Scientist: The target is a protein adenylyltransferase from Methanomicrobiales.

Target sequence: MHAIIRKKIPEIARIAERRRVRRLGVFGSATSGRFDPVTSDIDFVVEFEPMAPAEHAEAYFGLAEDLARLFCREIDLVERSAIRNPFLRESMEETCKDVYVIA

Starting minibinder: SLLALDDFRNRLTIMLDLAEILAREGKGPVVVRVSVDEYSFETATDTAEEAVAKLREAIAEAEKLEQ

The predicted pose of the binder on its target:
Amino acid sequence: MHAIIRKKIPEIARIAERRRVRRLGVFGSATSGRFDPVTSDIDFVVEFEPMAPAEHAEAYFGLAEDLARLFCREIDLVERSAIRNPFLRESMEETCKDVYVIA
Amino acid sequence: SLLALDDFRNRLTIMLDLAEILAREGKGPVVVRVSVDEYSFETATDTAEEAVAKLREAIAEAEKLEQ
């Protein structure tokens, strides 16, 4: 996991707790050693606590905004349960490293 | 990219769930804007029922692109 992400883990944890995240992972270039700290997006995969649709929308869009603001760049945010492409799921799981998990 | 397309489709699905609630309550007007990289969707409708229909069409199109 790239140092730019590792150094922000305390802040990520505060954001994730606030947004009712169960599990947040980073995958792709940020964990595979091909990350360009100037130009690369950061790819996140999330699982939320169960919540009603209005709360889920606020959590999802708020998390994406909070992470983009924290890292000062565009980020991708996929929901683990919503991934439809099997190649994407397999690629994500091969490189995924957790940055936040509740008990 | 596949990541951007998946993210975009999921955001549309989240907005559809909200629009369906608003439609059952007879609400409107509704503005929806979703953008991820090269994928975008924008609509402004007088009723939430209209927004539901447009979102369903956009989701179906995104699902075809994923195949």
């Amino acid at each position: 996991m790239h140092a730019i992400i590792r150094k922000k883990i305390p802040e990520i944890a505060r954001i994730a707790e606030r947004r009712r995240v169960r599990r947040l992972g980073v995958f792709g270039s940020a964990t595979s050693g091909r990350f360009d700290p100037v130009t690369s997006d950061i790819d996140f995969v999330v699982e939320f606590e169960p919540m009603a649709p209005a709360e889920h929308a606020e959590a999802y869009f708020g998390l994406a905004e909070d992470l983009a603001r924290l890292f000062c760049r565009e980020i991708d945010l996929v929901e683990r349960s919503a991934i439809r492409n099997p190649f994407l799921r397999e690629s994500m799981e091969e490189t995924c490293k957790d940055v936040y998990v509740i008990a | 990219s596949l990541l951007a397309l998946d993210d975009f489709r999921n955001r549309l699905t989240i907005m559809l769930d909200l629009a369906e609630i608003l439609a059952r309550e007879g609400k409107g007007p509704v503005v929806v804007r979703v953008s991820v990289d090269e994928y975008s969707f924008e609509t402004a409708t007088d009723t939430a029922e209209e927004a539901v229909a447009k979102l369903r069409e956009a989701i179906a199109e995104a699902e075809k692109l994923e195949q």

Colleague: All structures and effects on binding here are computed rather than measured.

Scientist: What does R11M, in the binder's first helix, do?

Colleague: It is predicted to bind worse. Arginine lies against the target's Y60 and F61. The variant cannot be placed reliably, so methionine's contacts are unknown.

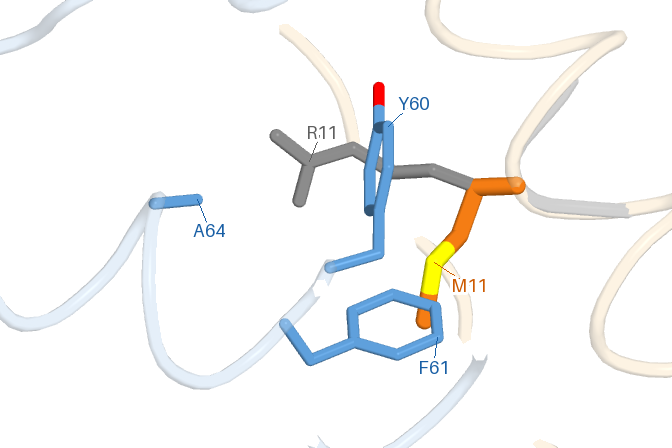
R11M is overlaid on the earlier pose near target Y60 and F61, with the old side chain gray, the new orange and target residues blue. The close-ups each come from a single predicted structure, whose polar contacts are dashed; only those that persist from model to model count as bonds in the text.

Scientist: And R11L?

Colleague: A large predicted loss, again without a dependable structure. Both hydrophobic replacements fall short, suggesting those aromatic rings suit arginine's reach or charged tip.

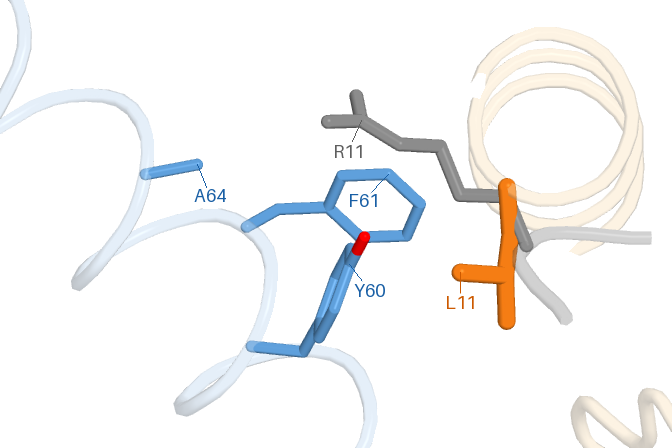
R11L is shown beside target Y60 and F61.

Scientist: What about E63Y, in the second helix?

Colleague: Predicted affinity falls. Tyrosine cannot keep glutamate's salt bridge to target R84, though the pose is too uncertain to establish that as the cause.

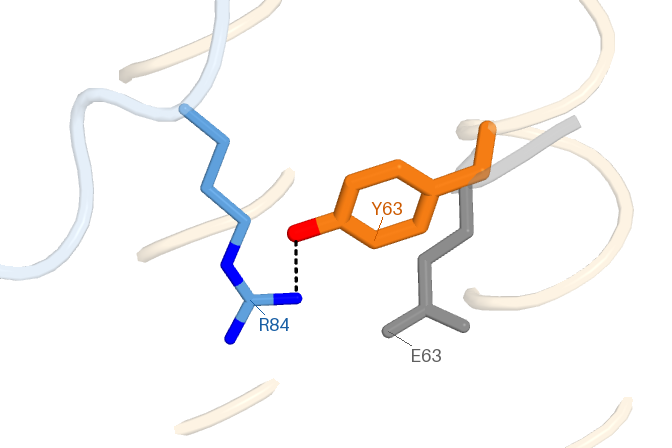
E63Y is shown with target R84.

Scientist: And E66Q, further along that helix?

Colleague: Predicted binding is about the same. Either side chain only grazes target R84, and the starting design remains the current lead.

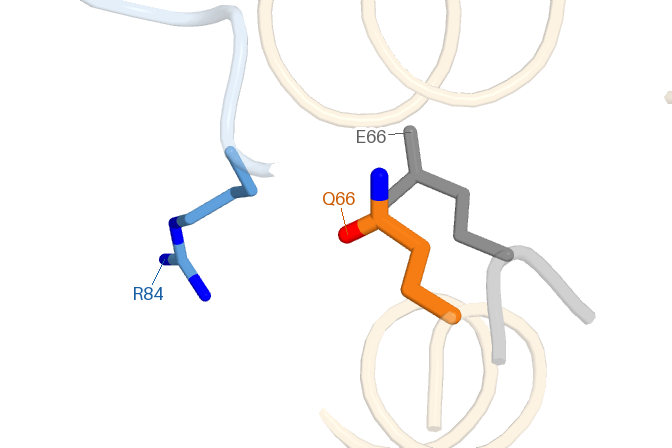
E66Q appears near target R84.

Scientist: How does L18W fare in the first helix?

Colleague: It is expected to reduce affinity sharply. Leucine rests on the target's A54 and A57. Tryptophan may be too bulky there, but its placement is unresolved.

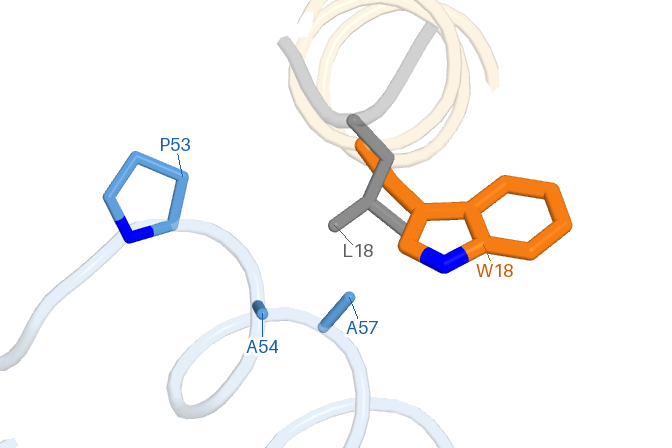
L18W is shown with target P53, A54 and A57.

Scientist: What happens with N10Y?

Colleague: It is predicted to bind far worse. Asparagine hydrogen-bonds to target E79 and sits against A82. No trustworthy pose emerges for tyrosine, whose ring may not fit this polar spot.

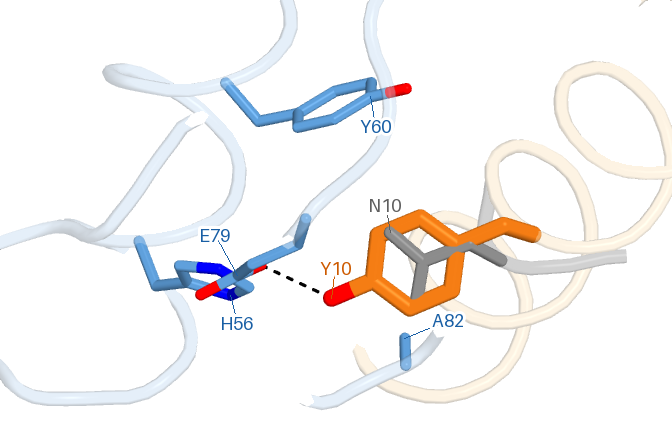
N10Y appears among target H56, Y60, E79 and A82.

Scientist: And the D7Q mutation?

Colleague: A large predicted gain makes this the current lead. Aspartate hydrogen-bonds to target Y60 and the L77 backbone, but sits near the equally negative D76. Glutamine gives up the Y60 bond, keeps the backbone bond and packs against D76 and L77, probably relieving repulsion. Binder N10 also gains a bond to the target's E79 backbone, and binder D17 meets target P53.

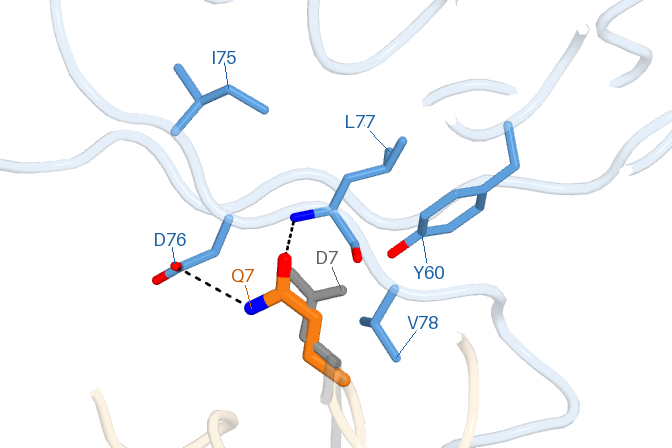
D7Q is shown with target Y60, D76 and L77.

Scientist: What does E63D do on that background?

Colleague: Predicted affinity holds steady, so E63 stays. The shorter acid still forms the salt bridge with target R84.

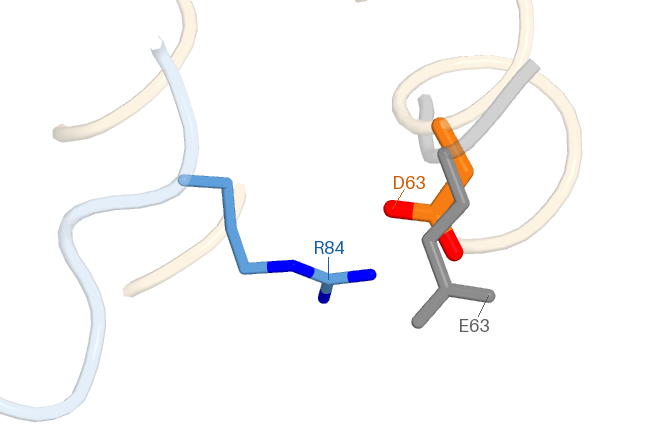
E63D appears beside target R84.

Scientist: What about I14W, midway along the first helix?

Colleague: Predicted affinity falls steeply. Isoleucine nestles against target H56, A57 and Y60, whereas tryptophan meets Y60, E79 and A82 with the binder docked differently. The original arrangement probably lacks room for it.

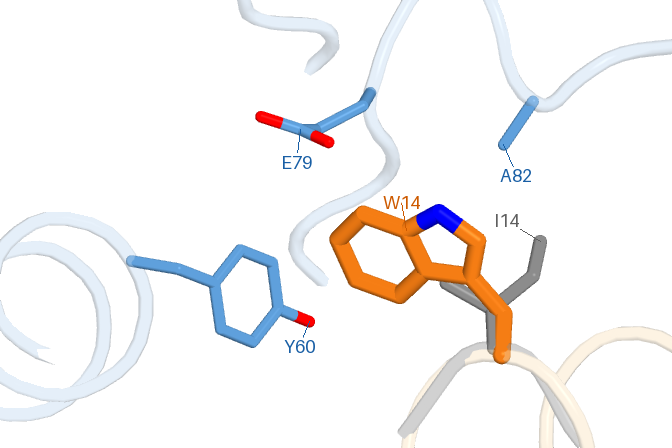
I14W is shown near target Y60, E79 and A82, with the old binder overlaid on the new pose.

Scientist: And N10I?

Colleague: A large predicted loss. The hydrogen bonds to target E79's side chain and backbone disappear, and the binder shifts, leaving isoleucine against target R84. Binder L3 loses target F27, and binder R11 its hydrogen bond to target Y60. Together with N10Y, this suggests the site needs a compact hydrogen-bonding group.

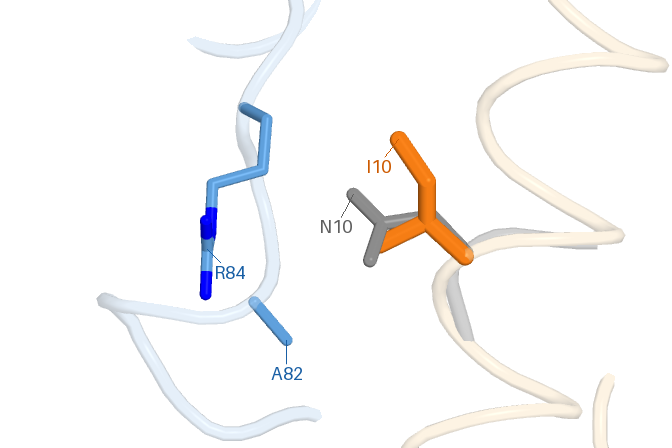
N10I is shown near target A82 and R84, with the old binder overlaid on the new pose.

Scientist: How does the I21E trial go?

Colleague: It is predicted to bind better and becomes the current lead. Both residues touch target P53, so the local contacts don't explain the gain. At the helix's other end, binder L3 picks up target D43, D76 and V78, but it also does that with E63D, to no benefit.

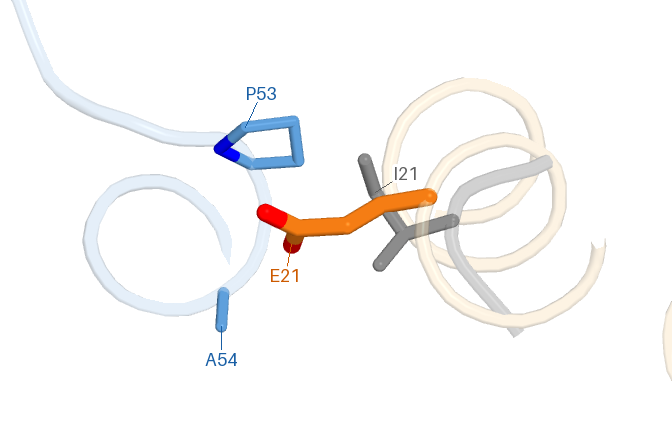
I21E appears beside target P53 and A54.

Scientist: What about reversing a charge with D6K?

Colleague: That is expected to reduce affinity greatly. Aspartate contacts target I83 and L88 and hydrogen-bonds to the R84 backbone, while lysine only skims the patch. Binder L3 also loses target L88, and binder R9 and E66 lose contacts with target R84. A long, positive side chain seems to fit poorly here.

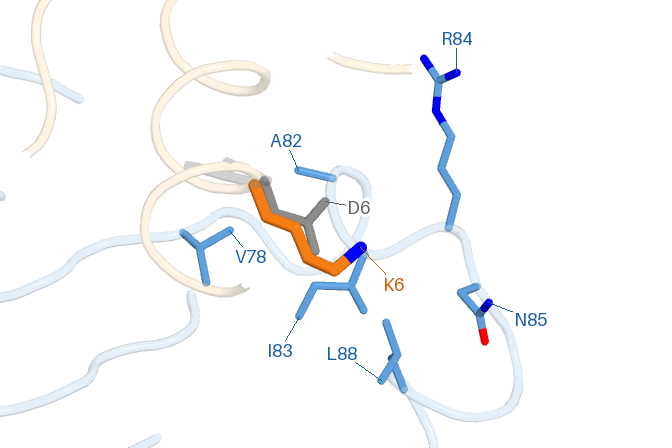
D6K is shown with target I83, R84 and L88.

Scientist: And L18Y?

Colleague: There is little predicted change, and leucine stays. It now touches target P53 and A54, while tyrosine keeps only A54. At least on this background, a ring is tolerated.

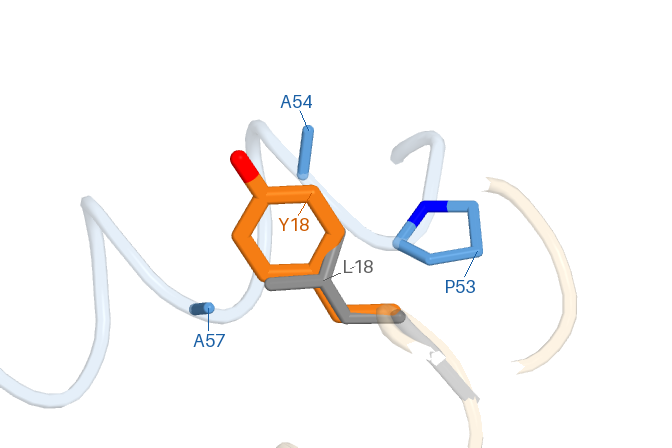
L18Y appears near target P53, A54 and A57.

Scientist: What does D6V do?

Colleague: Predicted affinity rises, and the mutation joins the current lead. Valine gives up the bond to target R84's backbone but packs against A82 as well as I83 and L88. Binder L2 takes over from L3 on target L88, while binder L3 loses target D76 and binder E66 its salt bridge to target R84. A compact hydrophobic group plausibly matches this nonpolar patch well enough to outweigh those losses.

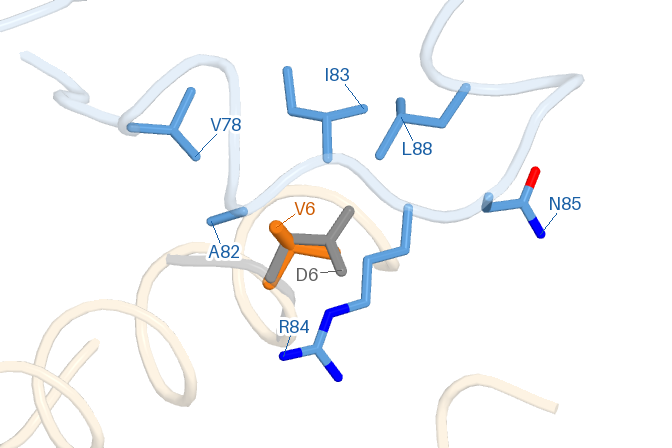
D6V is shown with target A82, I83 and L88.

Scientist: How about L18R?

Colleague: It is predicted to bind about equally well and is not kept. Like tyrosine, arginine retains target A54 and loses P53, so that contact appears dispensable here.

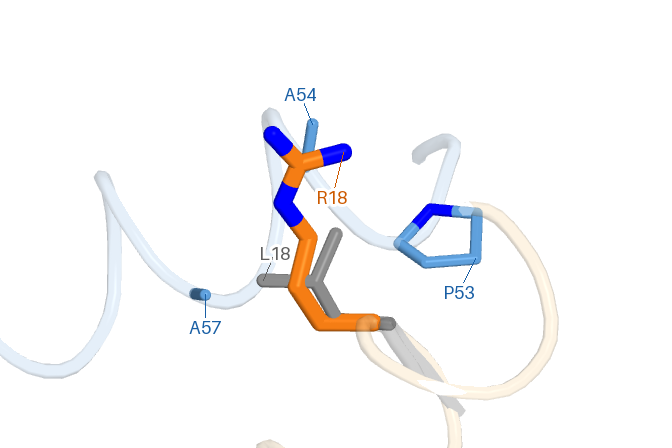
L18R appears beside target P53, A54 and A57.

Scientist: And E63F?

Colleague: Predicted affinity is essentially unchanged, so glutamate remains. Phenylalanine merely brushes target R84, and binder R9 stops packing against it too. The salt bridge seems unnecessary in the current lead, which cautions against blaming the earlier E63Y result on its loss alone.

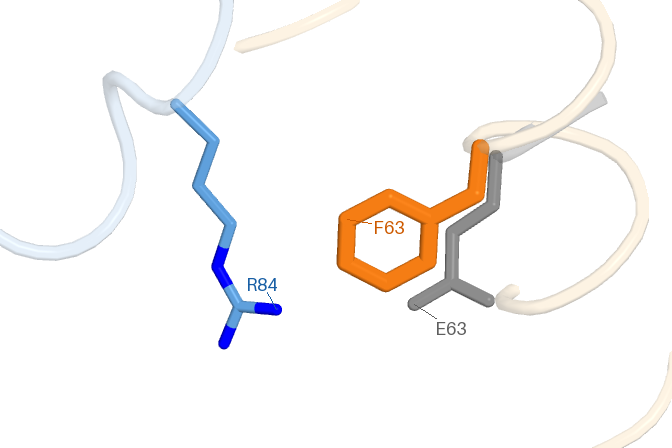
E63F is shown near target R84.

Scientist: What comes of Q7K?

Colleague: A predicted loss. Lysine forms salt bridges with target D43 and D76, but lacks glutamine's hydrogen bond to the L77 backbone, and binder R11 loses target F61. Of the three residues tried here, only glutamine makes that backbone bond without charge repulsion, which may matter more than pairing opposite charges.

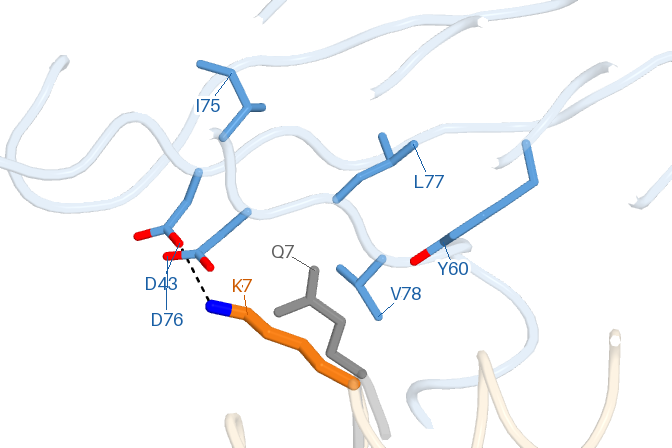
Q7K appears among target D43, D76, L77 and V78.

Scientist: And V6N?

Colleague: It is predicted to bind worse. Asparagine hydrogen-bonds to target A82's backbone and still touches L88, but loses valine's packing on A82 and I83. Binder L3 and E66 gain contacts, yet apparently these cannot replace the hydrophobic fit.

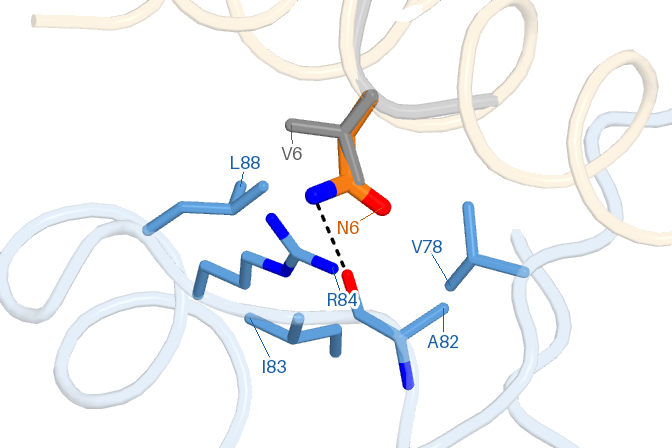
V6N is shown with target A82, I83 and L88.

Scientist: What about E21R?

Colleague: Predicted binding hardly moves, and E21 stays. Glutamate rests on target P53, which arginine scarcely reaches. Since opposite charges fare alike, the advantage over isoleucine may reflect polarity more than any particular charge.

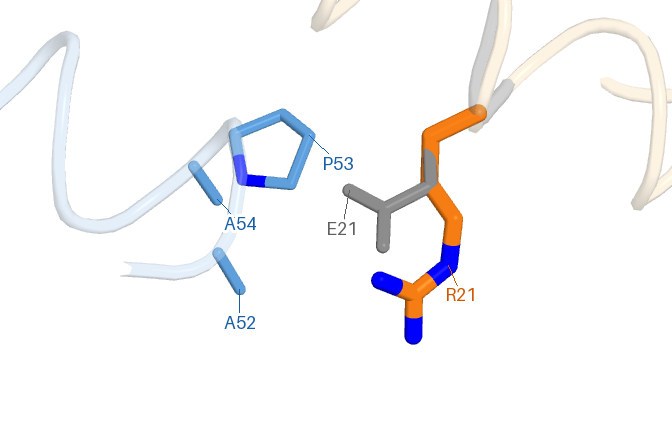
E21R appears near target A52, P53 and A54.

Scientist: Which design ranks best overall?

Colleague: The one combining D7Q, I21E and D6V, which is predicted to bind far better than the start.

Its sequence: SLLALVQFRNRLTIMLDLAEELAREGKGPVVVRVSVDEYSFETATDTAEEAVAKLREAIAEAEKLEQ

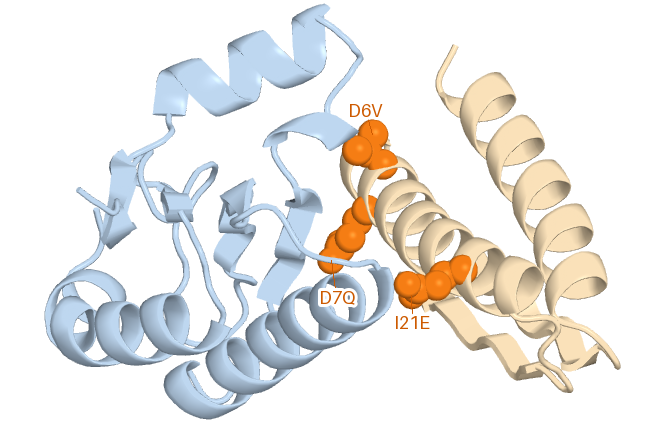
The final complex shows the target in pale blue and the binder in pale orange, with side chains that differ from the start as orange spheres.

Scientist: So what does this target want from a binder?

Colleague: The predictions favor an interface carried by the binder's first helix. Position 6 suits a compact hydrophobic residue against target A82, I83 and L88. Positions 7 and 10 suit neutral amides, with glutamine bonding to target D76 and the L77 backbone, and asparagine to target E79. Arginine at 11 lies against the target's Y60 and F61, and isoleucine at 14 fits against its H56, A57 and Y60.

There is more freedom elsewhere on the binder. Position 21 takes a long polar residue of either charge, and in the later leads 18 accepts tyrosine or arginine and 63 accepts aspartate or phenylalanine. The predictions argue against tryptophan at 14 or 18, tyrosine at 63, hydrophobic replacements at 10 or 11, and either aspartate or lysine at 6 or 7.